User: The target is RHINO, from the melanogaster subgroup.

Target sequence: GSTKPFGVNRGLDLDKILHCYQMNDDLFMFVTWKGCSSIDAVHINDIKEAYPLQIIKYFESLRIIVPKGSGSGSGSGS

Starting nanobody, numbered sequentially along the chain: QVQLQESGGGLVQAGGSLRLSCAASGQIFSTYLLGWFRQAPGKEREFVALIYWGDGSTYYADSVQGRFTISRDNAETTVYLQMNSLKPEDTAVYYCAAIRLRFSSYVPNEEYWGQGTQVTVSS

A model of the two together, with the target as the first chain:
Amino acid sequence: GSTKPFGVNRGLDLDKILHCYQMNDDLFMFVTWKGCSSIDAVHINDIKEAYPLQIIKYFESLRIIVPKGSGSGSGSGS
Amino acid sequence: QVQLQESGGGLVQAGGSLRLSCAASGQIFSTYLLGWFRQAPGKEREFVALIYWGDGSTYYADSVQGRFTISRDNAETTVYLQMNSLKPEDTAVYYCAAIRLRFSSYVPNEEYWGQGTQVTVSS
């Protein structure tokens, strides 16, 4: 089994999204966690169902919302 | 392996300034975050400021935004934290950290930490 939990497997609540980094066709978010000093690069698909509002607020703060191939909010009227 | 050595801590009056330095030895790849965390007595260690080595992007905790500035010297592999308008709440041990991001749900990051330098801000 895994030695030490990381990312969403830490079982901690998301604190902040610091950055979104595109690696090839994948989007990773640099995140901090409540109760932990570690910073992880987590795939957006790992957090988008649990923290959709925080992701939306992050992209809104950039003043440019250009999600590349993202399904988040796609096909939604909101 | 990465080894980190902090310097520049000390005692300063509220409203004053300090500059911390962190010398890194070993290979620092483009996938590293380098920067500063702090831990006050009885509190959890918290993020302060970081640089993503690959593109030089900087990130700050809300509590220090606008007062602290992180910078780097690529030639010497050194990271600096300029701390202005210091408050008693900034009192903590400041740790330099290097975090090798793995961009994977299956492989944990590699984390390297310095020994820490004390910053004390008197009111």

All structures and binding effects here are computed predictions rather than laboratory measurements.

Is it correct to say that the L101K/F103Y mutant outperforms the starting design?

Advisor: No, it is predicted to underperform, so the start remains the incumbent. The mutations add a charge and a hydroxyl to two hydrophobic CDR3 positions, but neither design has a reliable pose, so contacts cannot explain the result.

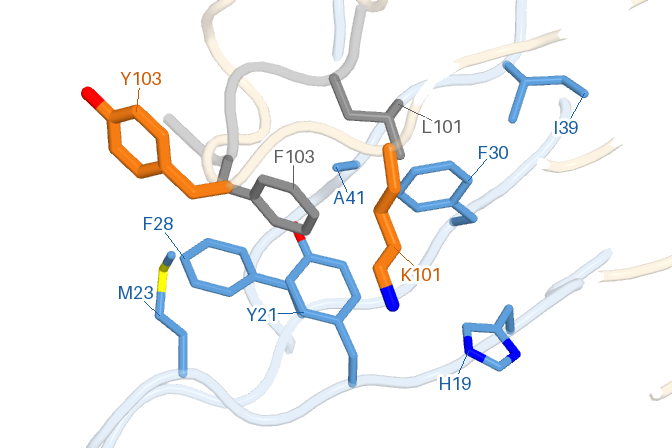
Binder mutations L101K/F103Y with target Tyr21, Phe28, Phe30 and Ala41, showing old side chains in gray, new ones in orange and target residues in blue. These views use one predicted model apiece and draw its polar contacts as dashes; the text goes by what most predictions agree on, which may be fewer bonds.

User: Does D55Y give better affinity than the incumbent has?

Advisor: No, predicted affinity is poorer, and Asp55 stays. An aromatic ring replaces an acid in CDR2, but the placement on the target is still too uncertain to say why that hurts.

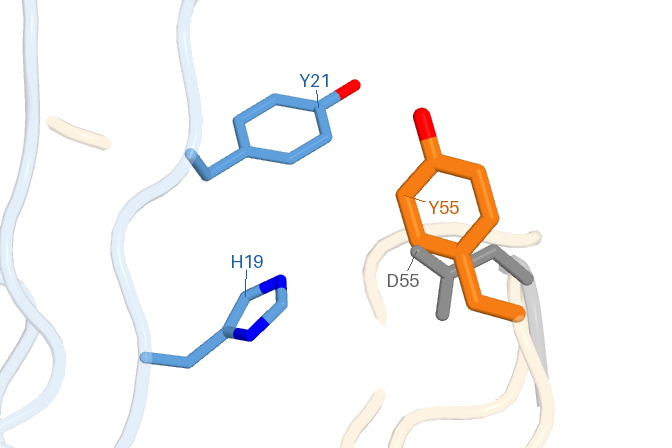
D55Y with target His19 and Tyr21.

User: What is the expected affinity change for Y52W/S105R?

Advisor: An increase, making this the incumbent. A credible pose now emerges. In CDR2, Trp52 packs against the target's Tyr21 and Phe30, an aromatic surface that plausibly suits its broad ring. In CDR3, Arg105 forms a salt bridge with target Asp46. Either mutation, or both, could be responsible.

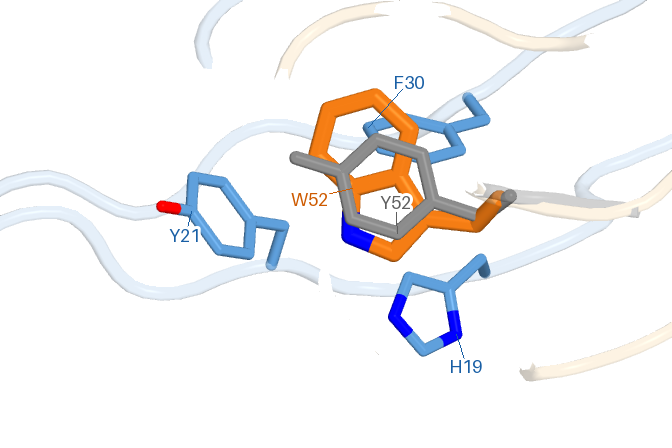
Y52W with target His19, Tyr21 and Phe30.

User: Does the L101M mutant outperform the incumbent?

Advisor: Yes, it is predicted to, and Met101 is carried forward. Leu101 lay against the target's Phe30 and Ala41. Methionine keeps both and also reaches target Asp40, probably because its longer, flexible chain follows this strand more closely while staying hydrophobic.

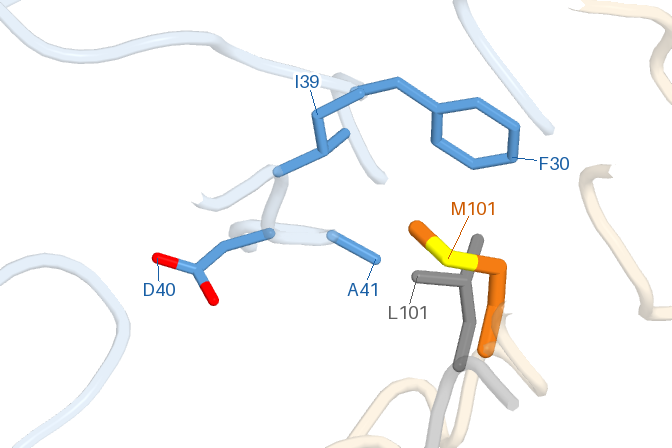
L101M with target Phe30, Ile39, Asp40 and Ala41.

User: Does P108E give better affinity?

Advisor: Yes, better predicted affinity, so it joins the incumbent. This CDR3 position rests on the target's Phe6 as either proline or glutamate, so the contacts leave the gain unexplained. A freer backbone or a negative charge near target Lys4 might help.

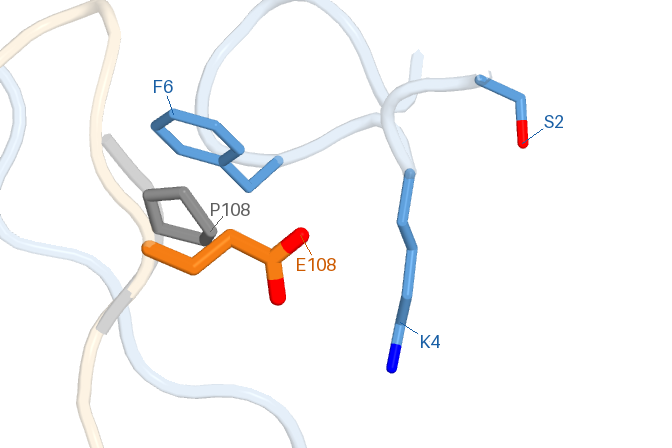
P108E with target Ser2, Lys4 and Phe6.

User: What change is expected for D55N/R105S?

Advisor: A decrease, so the incumbent stands. Binder position 55 only grazes the target's His19, before and after. Ser105 gives up the salt bridge to target Asp46 and merely brushes Phe6 and Asn9, while the binder's Met101 picks up target Ile39. The lost bridge is a plausible cause, but D55N may contribute.

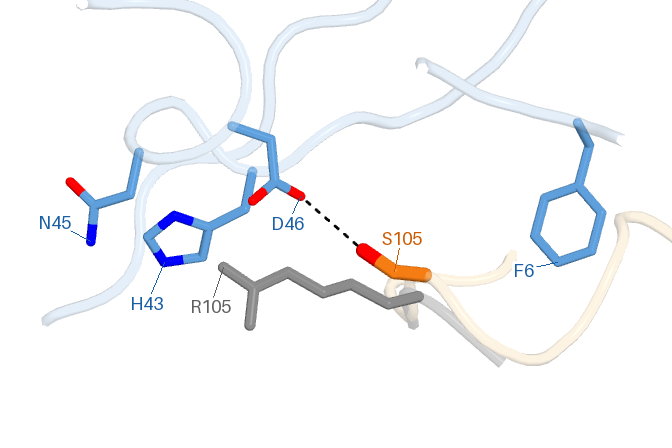
R105S with target Phe6, His43, Asn45 and Asp46.

User: Is it correct that the V107P mutant outperforms the incumbent?

Advisor: No, it is predicted to underperform by a wide margin and is dropped. In CDR3, Pro107 packs against the target's Phe6, which valine only skimmed, but the binder's Glu108 loses that contact. The binder's Leu33 also trades target Phe30 for Ile39, which Met101 now reaches too. Proline restricts the backbone, and this version of the loop may accommodate that poorly.

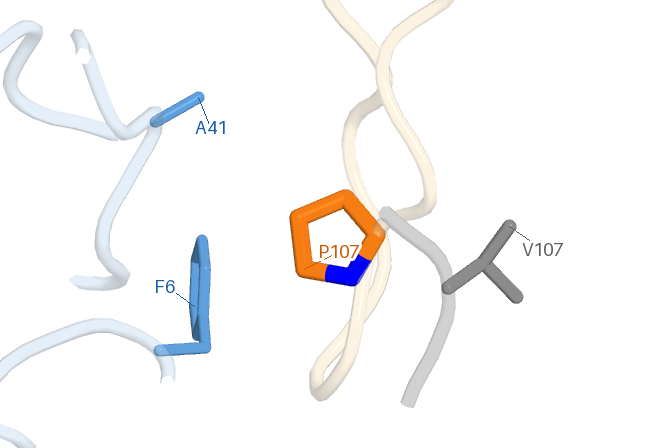
V107P with target Phe6 and Ala41.

User: Does L50F improve affinity?

Advisor: No, predicted affinity is much poorer, and Leu50 stays. Both side chains at this CDR2 position meet the target's Ile39, and the binder's Leu33 and Phe37 now join in. The contacts show no obvious loss, though a rigid ring may crowd a space that fits leucine.

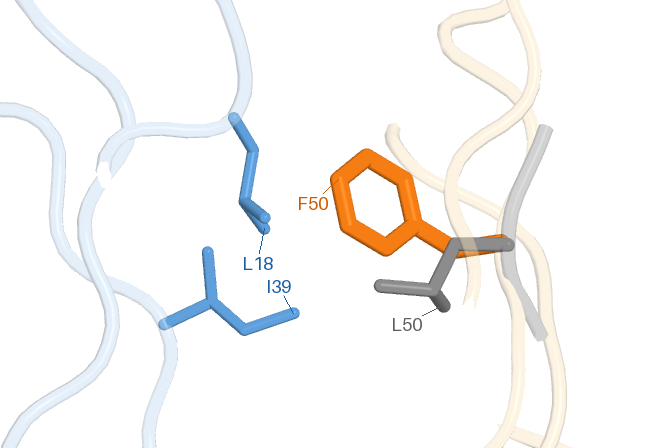
L50F with target Leu18 and Ile39.

User: What is the expected change for L50Q/Y59F/R105I?

Advisor: A large decrease, so none is kept. Gln50 puts a polar amide against the target's hydrophobic Ile39. In CDR2, Phe59 still lies on target Leu18 and His19 but, lacking tyrosine's hydroxyl, loses the hydrogen bond to His19. Ile105 forfeits the salt bridge to target Asp46. Any of these could outweigh the new contacts that other binder residues make with target Ile39 and Ser37.

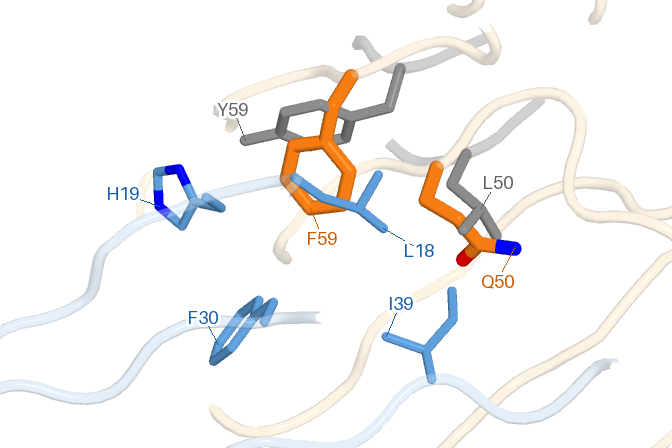
L50Q and Y59F with target Leu18, His19, Phe30 and Ile39.

User: Does the S104G/R105S/V107P mutant outperform the incumbent?

Advisor: Yes, it is predicted to, and it becomes the incumbent. Ser104 hardly touched the target's Phe6 and Phe28, whereas Gly104 makes a backbone-to-backbone hydrogen bond with target Ala41. Ser105 gives up target Asp46 and settles on Phe6, which Glu108 leaves, and Pro107 has no lasting target contact. The binder's Leu33 moves from target Phe30 to Ile39, Met101 gains Ile39, and framework Arg45 hydrogen-bonds to target Ser37.

V107P alone and R105S alongside D55N both lowered predicted affinity, so context matters. Glycine's flexibility may allow a loop shape that suits them, though no mutant tests S104G alone.

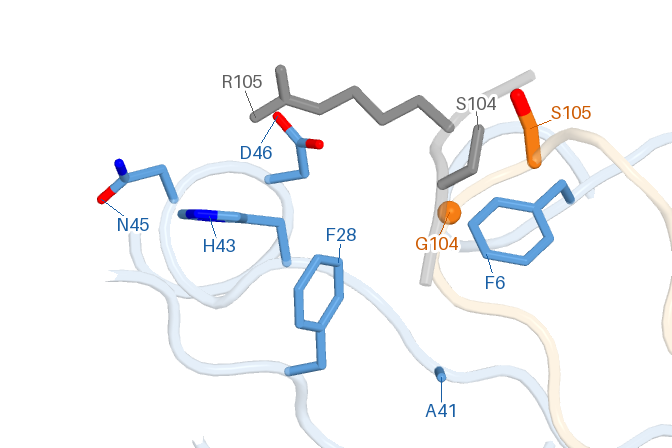
S104G and R105S with target Phe6, Phe28, Ala41 and Asp46.

User: Does L33V/D55N give better affinity?

Advisor: No, far poorer predicted affinity, and the incumbent stays. Leu33 in CDR1 was resting on the target's Ile39, and Asp55 was grazing His19. The mutant has no dependable pose. Valine may be too short to reach Ile39, but the effect cannot be separated from losing the charge at binder position 55.

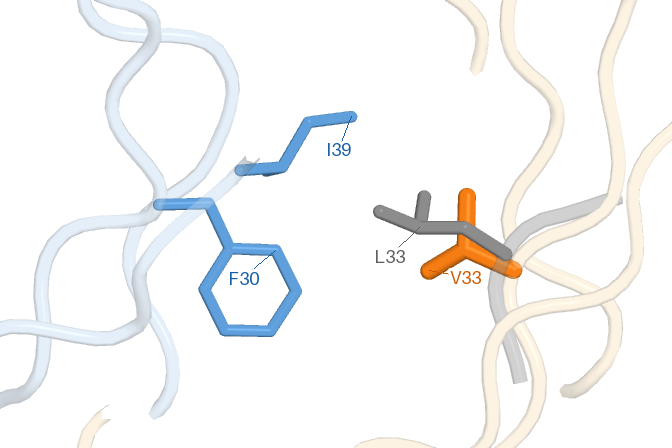
L33V laid onto the incumbent's pose, with target Phe30 and Ile39.

User: What change is expected for F103V/S105L?

Advisor: A large decrease, and both are discarded. Phe103 spans the target's Tyr21, Met23, Phe28, Phe30 and Ala41, and the smaller valine loses Phe30 and Ala41. Leu105 leaves target Phe6 to the binder's Pro107, and Gly104's backbone bond disappears. An underfilled hydrophobic patch and a displaced loop are both plausible causes.

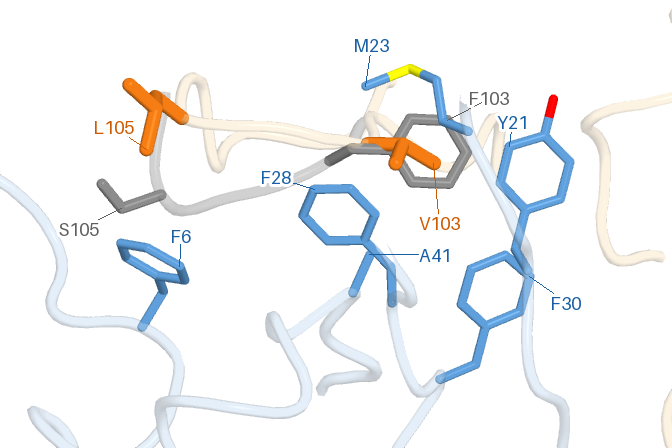
F103V/S105L with target Phe6, Tyr21, Met23, Phe28, Phe30 and Ala41.

User: Is it correct that the S105W mutant outperforms the incumbent?

Advisor: No, it is predicted to fall far short, so Ser105 stays. Tryptophan finds no steady partner, and the binder's Pro107 takes over target Phe6. The hydrogen bonds from Gly104 to target Ala41 and from Arg45 to target Ser37 both vanish. The earlier loop accepted arginine here, but the Gly104 version seems to need something small.

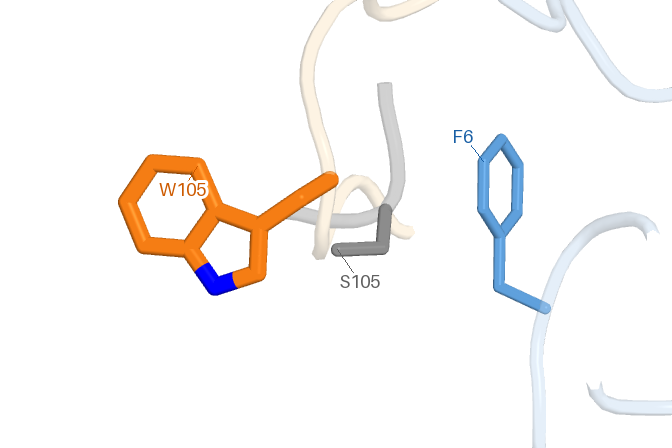
S105W with target Phe6.

User: Does L50R/D55Y/Y59N improve affinity?

Advisor: No, predicted affinity is far poorer, and the incumbent holds. No reliable pose remains. Arg50 brings a charge where leucine lightly touched the target's Leu18 and Ile39, Tyr55 adds bulk near target His19, and Asn59 removes the ring that lay on Leu18 and His19. Their separate costs are unknown.

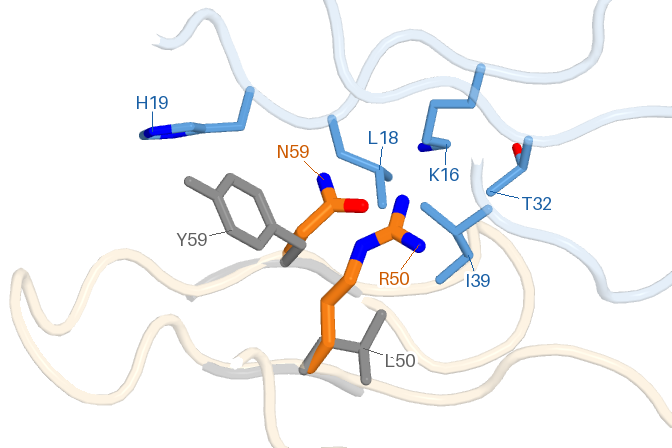
L50R and Y59N laid onto the incumbent's pose, with target Lys16, Leu18, His19, Thr32 and Ile39.

User: What is the expected change for Y59V/G104W?

Advisor: A large decrease, so neither is kept. Val59 retains the target's Leu18 but loses both packing and hydrogen bonding with His19. Trp104 reaches target Asp26, Phe28 and His43 in place of the backbone bond to Ala41. The binder's Leu33 regains target Phe30, while Phe37 and Ser105 lose target Ser37 and Phe6, respectively. The added surface apparently cannot make up for these losses.

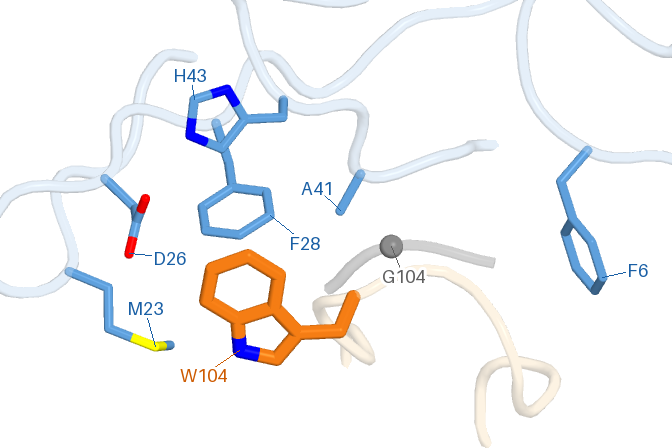
G104W with target Asp26, Phe28, Ala41 and His43.

User: Does the L50M mutant outperform the incumbent?

Advisor: No, it is predicted to underperform, and Leu50 stays. Leucine's light touch on the target's Leu18 and Ile39 shrinks to Ile39 alone. That is little to explain the drop, though leucine's branched shape may fit better or support neighboring binder residues.

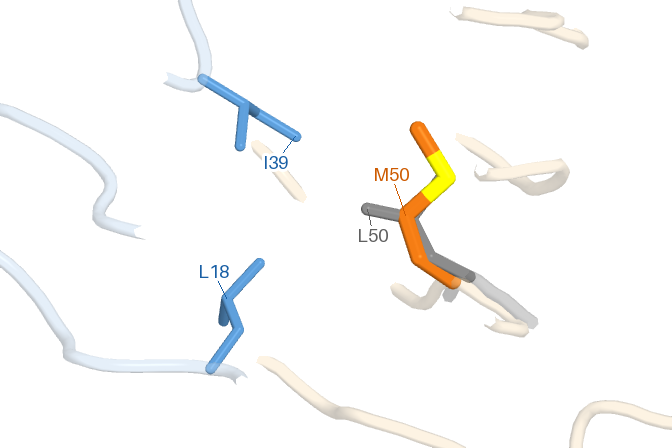
L50M with target Leu18 and Ile39.

User: Does G104D give better affinity?

Advisor: No, much poorer predicted affinity, so Gly104 stays. Aspartate loses the backbone hydrogen bond to the target's Ala41 and only brushes Phe28. Serine and tryptophan also lacked that bond, which suggests that it needs glycine's small size or backbone freedom.

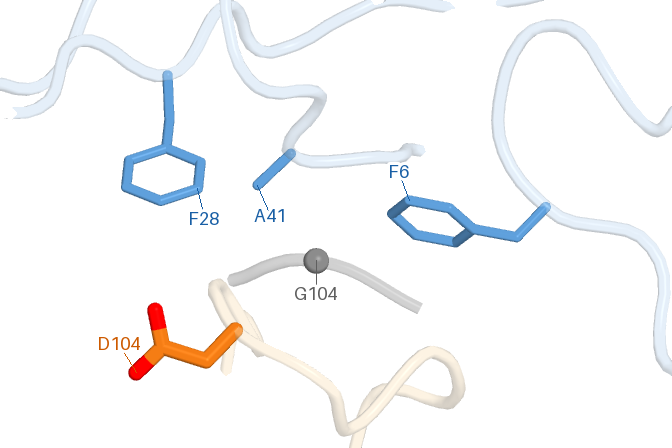
G104D with target Phe6, Phe28 and Ala41.

User: Which design is best overall?

Advisor: The one carrying Y52W/L101M/S104G/V107P/P108E, with position 105 back at its original serine. It is predicted to bind far better than the start, with a confidently modelled interface.

Final sequence: QVQLQESGGGLVQAGGSLRLSCAASGQIFSTYLLGWFRQAPGKEREFVALIWWGDGSTYYADSVQGRFTISRDNAETTVYLQMNSLKPEDTAVYYCAAIRMRFGSYPENEEYWGQGTQVTVSS

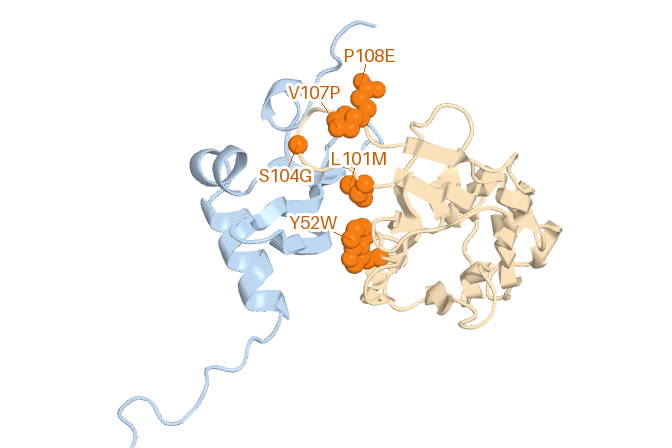
The whole final complex, with the target in pale blue, the binder in pale orange and side chains that differ from the start as orange spheres.

User: What does this target want from a binder?

Advisor: The predictions favor hydrophobic coverage of its strands, supported by well-placed hydrogen bonds. The binder's large aromatic Phe103 covers target Tyr21, Met23, Phe28, Phe30 and Ala41, and flexible Met101 covers Phe30, Ile39 and Ala41. Trp52 and Tyr59 supply rings that both pack against and hydrogen-bond to target His19, also reaching Tyr21 and Phe30, and Leu18, respectively. Leucine is favored at binder position 33, against target Ile39, and at position 50.

In CDR3, the predictions favor Gly104 for the backbone bond to target Ala41, a small Ser105 against Phe6, and Glu108, which ends up against Lys4. Asn109 hydrogen-bonds to the backbone of target Ile39. The framework contributes too, though no mutant tests it: Phe37 and Arg45 meet target Ser37, Phe47 rests on Leu18 and Thr32, and Asp62 forms a salt bridge with Lys16.

They disfavor replacing the binder's Leu50 or Gly104, adding bulk at 105 in the final loop, and using Pro107 without the accompanying changes at 104 and 105. Mutants that shrink Leu33 or Phe103, or alter Tyr59, also fare poorly, though always alongside other mutations. Asp55 is best left alone as well, despite its faint contact with the target.